# Side-chain changes in a minibinder against MobB

The target is a Bacteroidia protein containing a molybdopterin-guanine dinucleotide biosynthesis protein B (MobB) domain: MAAKFENMLLVSGSGRNVGKTTFICRIITQNTAKKIVAIKITPHFHKTTFGLIPLHIAENYTVYEEIDRFSDKDTSLFLQAGAKRVFFIQAKDDQLEAAFGIVSTLIDPEQPVIIESAALRKIRVPNLYIFIQKKFETVKPSAHEMQKLADISVFSEEESFSIDPQTIQFNLTWKIHDHVAASH

The starting binder has 70 residues: SKYELKYIQYSERIEEAKGDKSLLIIYKKALKDMMKEYLKEAKSEEERKLVKKVFKELIKLAEKFIKENS

Predicted structure:
Amino acid sequence: MAAKFENMLLVSGSGRNVGKTTFICRIITQNTAKKIVAIKITPHFHKTTFGLIPLHIAENYTVYEEIDRFSDKDTSLFLQAGAKRVFFIQAKDDQLEAAFGIVSTLIDPEQPVIIESAALRKIRVPNLYIFIQKKFETVKPSAHEMQKLADISVFSEEESFSIDPQTIQFNLTWKIHDHVAASH
Amino acid sequence: SKYELKYIQYSERIEEAKGDKSLLIIYKKALKDMMKEYLKEAKSEEERKLVKKVFKELIKLAEKFIKENS
Repeated sequence: MAAKFENMLLVSGSGRNVGKTTFICRIITQNTAKKIVAIKITPHFHKTTFGLIPLHIAENYTVYEEIDRFSDKDTSLFLQAGAKRVFFIQAKDDQLEAAFGIVSTLIDPEQPVIIESAALRKIRVPNLYIFIQKKFETVKPSAHEMQKLADISVFSEEESFSIDPQTIQFNLTWKIHDHVAASH
Repeated sequence: SKYELKYIQYSERIEEAKGDKSLLIIYKKALKDMMKEYLKEAKSEEERKLVKKVFKELIKLAEKFIKENS
């Protein structure tokens, strides 16, 4: 079995716009005192935006730190939500070990980490892996393999979630609290 | 201005890293590269002067902390 990372929460979803960013931001805000590190990983190489610190630039992967709290980028929203530090990785799957390794050297190994990525699950076993899908949409067959690896599937509808992200807390490990419904 | 806001955000990040010499060296190199890119895209001599002023001050701040870790 691959080693389990007790401080890692992994979030992926069935596609774009399933509410991953909103879900992650609400978890970060609930855990602001824990100095969360947030990481977004994409296999796509887009032109870089103003406000990223280039930590590593290579032809086959890039690592940035996001410091701009005033844009609408997903990584800026993580900072606005209260993340201590935010990283942005552009890497194909075969370079992900190297790219993630760079970030690992820059953070305290005990810090809680939230990662938006499907591909990272192929090389790391997180403490908690959440897969998000829209409530009324069928998951494409290409996503079934990752969905099966998830500890929990969460269904989204417009910014509501079948599991309240604010019940997800870090206390030595990532845990979902048992409260199924708020009293009000 | 947008460069004053950038100075505030970047200097805060550099301050938070002040005890980490290897990270500060990475930041210093990144700041030099960023200044070069912003100068390429500057539309006026006023903007060029502001870019130089802001990034040179950030580089000096990183250099200060690098020396303090020696």

The binder's first helix lies against target loop residues F50, I67, R69 and F70, and its second against target strand residues I53, P54 and L55. The target's charged E65 and R85 sit within reach of both helices.

Every structure and effect here is computed, not measured. Each variant is compared with the parent, the best design so far.

## A17S

Is A17S a gain, a loss or neutral for binding?

Prediction: A loss. Neither side chain at this first-helix position makes steady contact with the target, so contacts do not explain the result. Serine's lower helix propensity may matter.

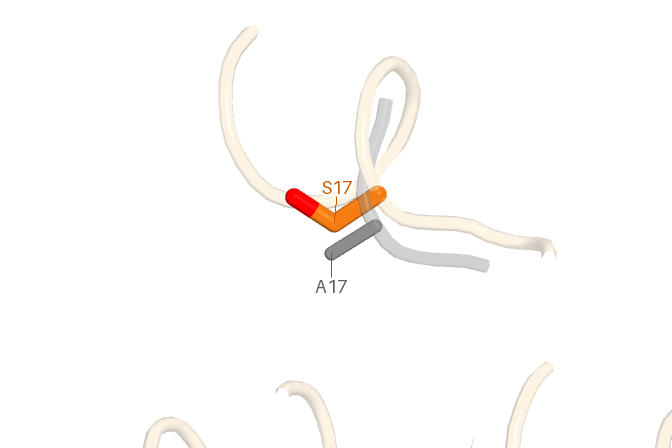
A17S, with no target residue near enough to draw; close-ups show old side chains in gray, new ones in orange and target residues in blue. Here and below, any dashes link polar atoms that lie close in one sampled model; the discussion ignores those that don't recur across predictions.

## Y10M and E16D

Suppose Y10M and E16D enter the first helix. What happens to binding?

Prediction: It likely improves. Y10 touches target I67, whereas flexible, nonpolar M10 reaches both I53 and I67. D16 forms a salt bridge with target K84, where E16 had no steady partner, and binder K2 and Y3 settle against target F50. Either change could be responsible, and both carry forward.

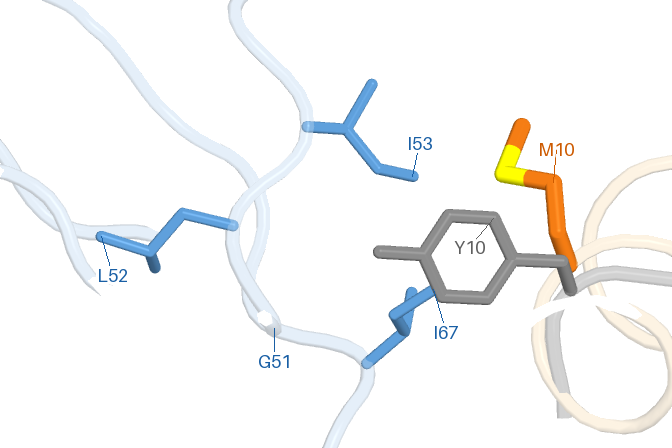
Y10M near target I53 and I67.

## E12Q and R13S

Would you expect E12Q and R13S to loosen the binder's hold?

Prediction: Yes, greatly, and no reliable pose emerges. In the parent, binder E12 and R13 form salt bridges with target R69 and E65, respectively, and R13 also rests on I67 and R85. Removing both charges and the long arginine chain together may cost too much.

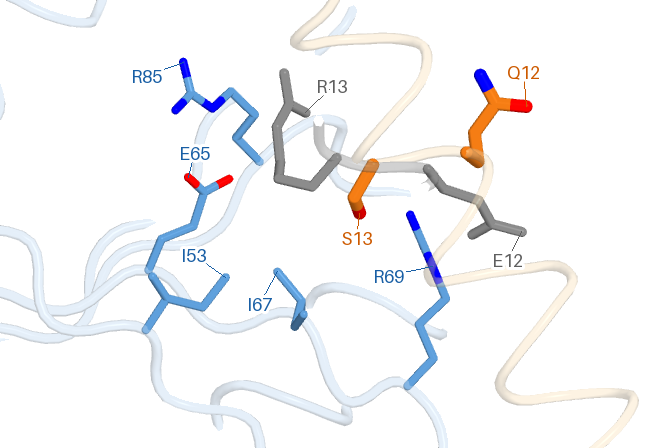
E12Q and R13S with target E65, I67, R69 and R85.

## K2W and R13M

Do K2W and R13M disrupt association with the target?

Prediction: Yes, association weakens. W2 touches target F50, as K2 does. M13 lies against target I53 and I67 but cannot pair with E65, and binder D16 loses its bridge to target K84. The lost charge pairs may outweigh the new nonpolar contact.

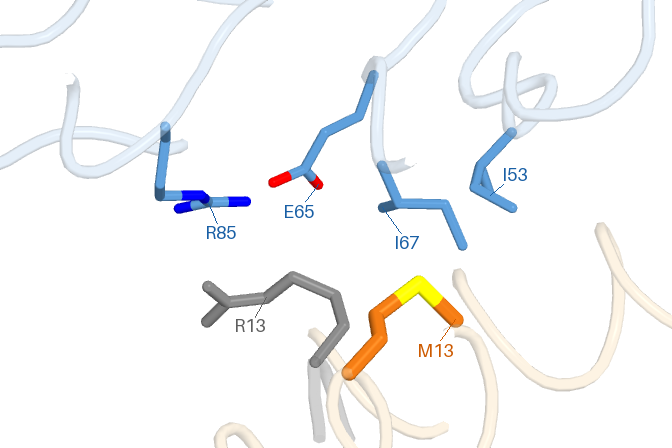
R13M among target I53, E65, I67 and R85.

## G19D and D33L

Do G19D and D33L tend to improve or spoil binding?

Prediction: They tend to improve it. Loop position 19 has no steady target contact before or after. On the second helix, L33 reaches target P54, which D33 does not. Leucine suits proline's nonpolar ring, a plausible but unisolated cause. Both changes join the parent.

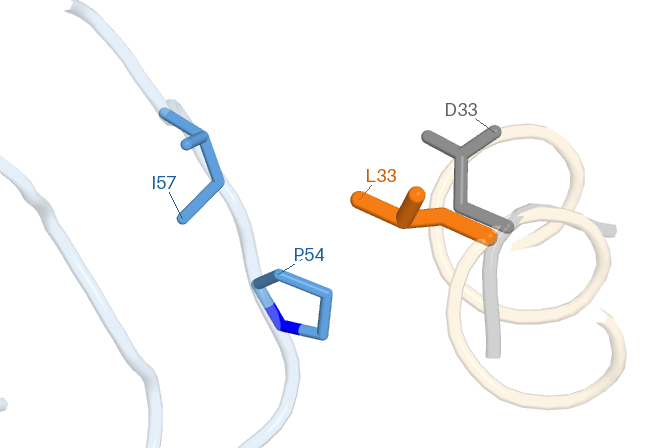
D33L near target P54 and I57.

## Y3L and M34H

How does the variant with Y3L and M34H compare with the parent in affinity?

Prediction: It falls far short, and its placement is uncertain. In the parent, binder Y3 meets target F50 and binder M34 meets target P54. Histidine is more polar and rigid than methionine and may fit that surface poorly, though Y3L could contribute.

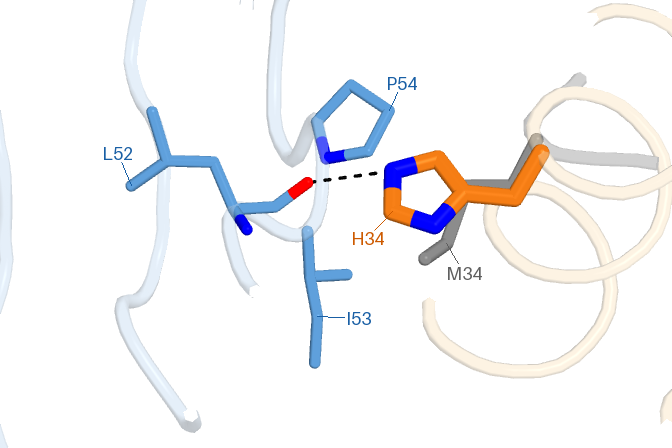
M34H beside target L52, I53 and P54.

## I26V and Y27D

Do I26V and Y27D amount to a gain, a loss or neither?

Prediction: A large loss, with no dependable pose. Both second-helix residues normally cover target L55, while Y27 also touches I53 and hydrogen-bonds to E65 and R85. Both replacements are shorter, and aspartate would bring negative charge toward a nonpolar patch and target E65.

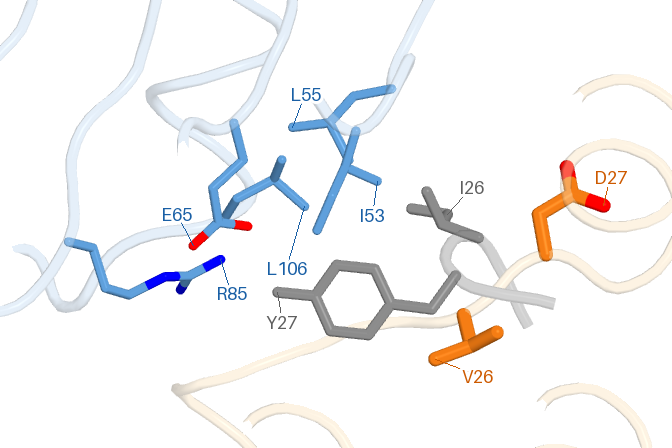
I26V and Y27D laid onto the parent's pose, with target I53, L55, E65 and R85.

## Y27F and Y38S

What would Y27F and Y38S do to binding?

Prediction: It would probably weaken. F27 still covers target I53 and L55 but lacks the hydroxyl that bonds to E65 and R85. S38 gives up Y38's contact with target F50. Binder E12 and D16 also lose their salt bridges, so the cost cannot be assigned to one contact.

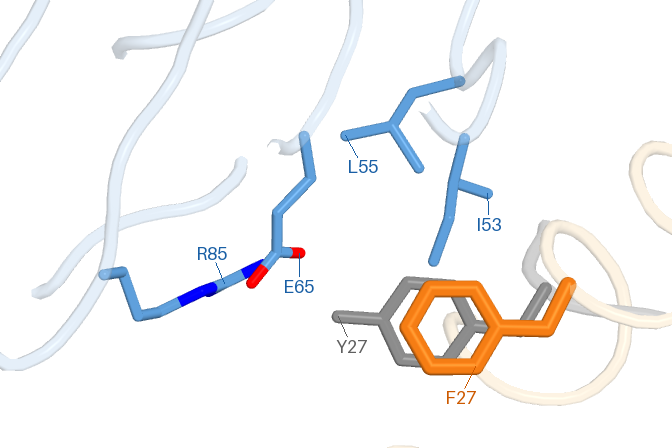
Y27F with target I53, L55, E65 and R85.

## K6F

Would you expect K6F to loosen the hold on the target?

Prediction: No, it tightens it. On the first helix, K6 touches only target F50, while F6 contacts F50, G51, I53 and I67. The ring appears to fill a hydrophobic hollow that suits lysine poorly. Binder Q9 also gains a hydrogen bond to target D68. This lone change is kept.

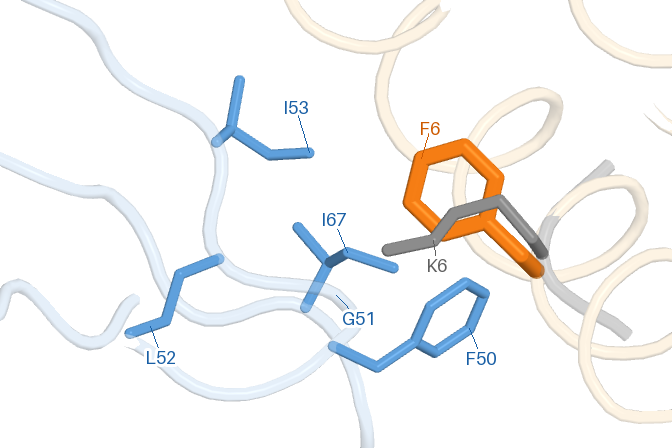
K6F among target F50, G51, I53 and I67.

## K2M

Does K2M disrupt association?

Prediction: No, it is essentially unaffected. Both side chains rest on target F50, suggesting that this contact does not need lysine's charge. The distant bridge from binder E41 to target K47 disappears. The parent retains K2.

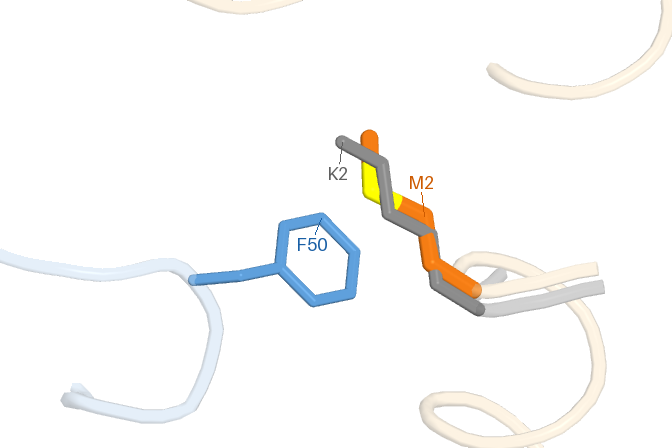
K2M beside target F50.

## Y3W and A30Y

Are Y3W and A30Y likely to help or harm binding?

Prediction: They tend to harm it. Y30 touches target I53 as well as alanine's partner, P54, but the pose shifts. Binder positions 2, 3 and 6 leave target F50 for F70, and binder L5 loses F70. The added bulk may push the binder out of its seat.

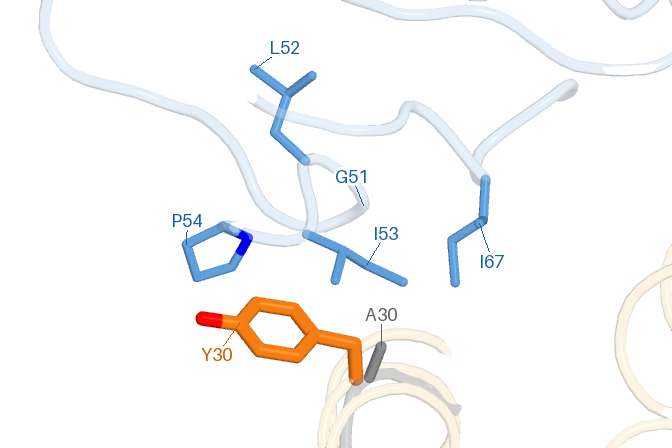
A30Y near target I53, P54 and I67, with the old binder laid onto the new pose.

## E41D

How does E41D compare with the parent in affinity?

Prediction: It matches closely. Shortening this second-helix side chain removes its salt bridge with target K47. As K2M also suggests, that pair seems to add little. The parent retains E41.

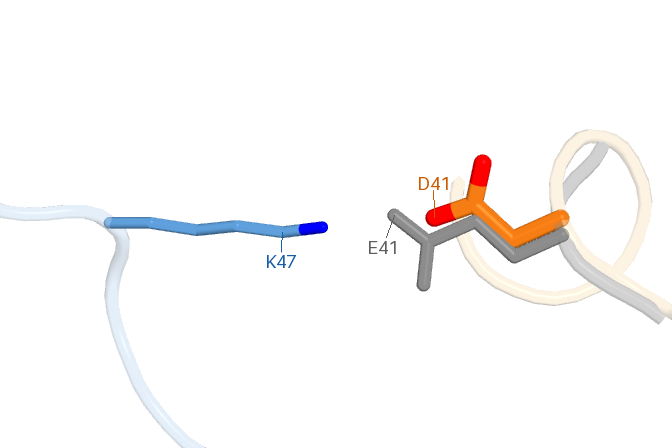
E41D near target K47.

## R13F and Y27M

Would you label R13F with Y27M a gain, a loss or neutral?

Prediction: A large loss. In the current parent, R13 rests on target I67 and R85, close to the latter's like charge; F13 lies against E65 and I67. M27 makes no steady contact, forfeiting Y27's packing on target L55 and its hydrogen bonds to E65 and R85. That forfeit is a likely cause, though it is not isolated.

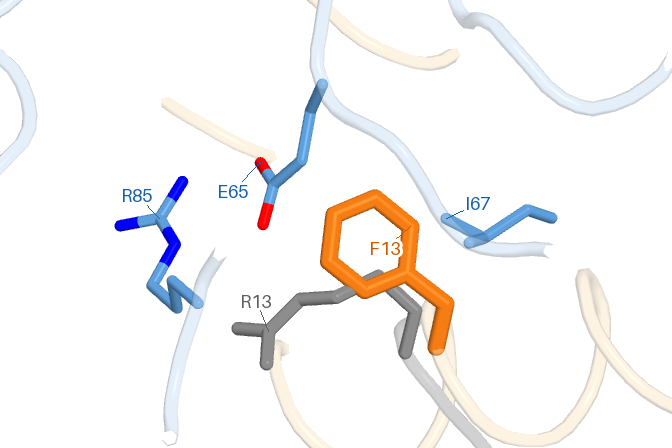
R13F with target E65, I67 and R85.

## Y3V and R13Y

Suppose Y3V and R13Y are introduced. How does binding respond?

Prediction: Probably little change. V3 loses contact with target F50, and Y13 lies against target E65 and I67, much as F13 does. Unless the effects cancel, neither Y3 nor R13 is essential. This points toward M34H and Y27M in the earlier pairs, without proving either responsible. The parent stays as it is.

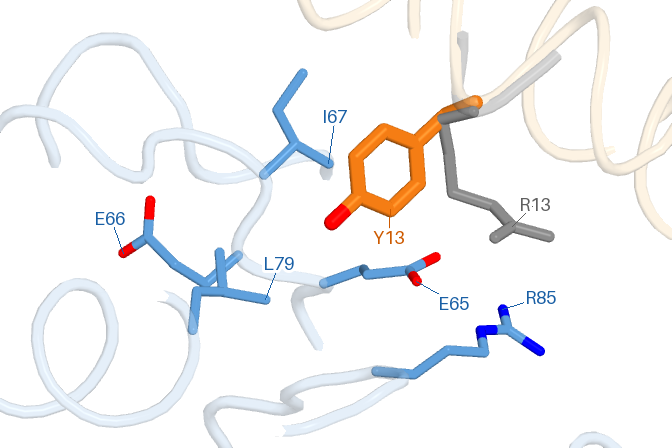
R13Y near target E65, I67 and R85.

## F6V and D16I

Would F6V and D16I loosen the hold?

Prediction: Yes, it loosens. V6 keeps only target F50 of phenylalanine's partners, and binder Q9 loses its hydrogen bonds to target D68 and the R69 backbone. I16 has no steady contact, but D16 only grazes target K84 in this parent. The smaller side chain at position 6 is therefore the likelier cause.

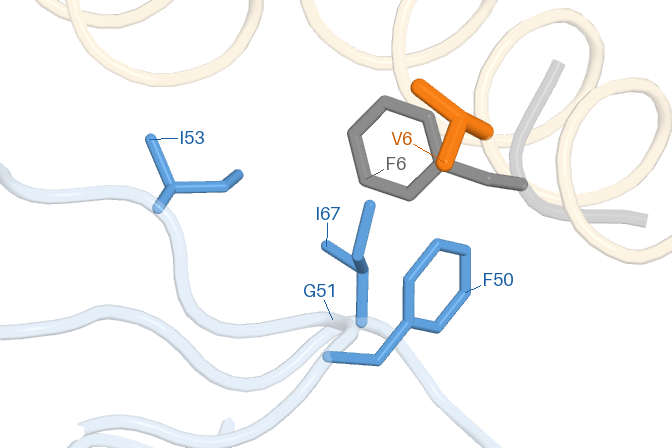
F6V with target F50, G51, I53 and I67.

## What the target wants

The best design carries K6F, Y10M, E16D, G19D and D33L. It is predicted to bind far better than the start, with a confidently modelled interface: SKYELFYIQMSERIEDAKDDKSLLIIYKKALKLMMKEYLKEAKSEEERKLVKKVFKELIKLAEKFIKENS

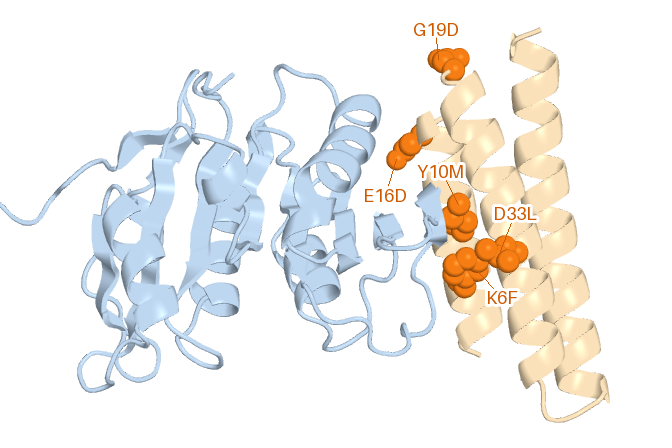
The final complex, with the target pale blue, the binder pale orange and changed side chains as orange spheres.

The predictions favor broad nonpolar cover of target F50, I53, P54, L55 and I67. The clearest evidence is for phenylalanine at binder position 6. Binder M10, I26, L33 and M34, with small A30, complete that cover, although their evidence comes from paired changes.

Tyrosine is favored at binder position 27, where its ring meets target L55 and its hydroxyl reaches E65 and R85; every variant replacing it fares worse. Binder Q9 and E12 supply polar partners for target D68 and R69. Position 13 appears to accept arginine or tyrosine against target I67, and positions 2 and 41 tolerate some change.

The predictions argue against serine at binder position 17 and, less directly, against shrinking position 6, adding bulk at 30, placing histidine at 34 or removing the charges at 12 and 13 together.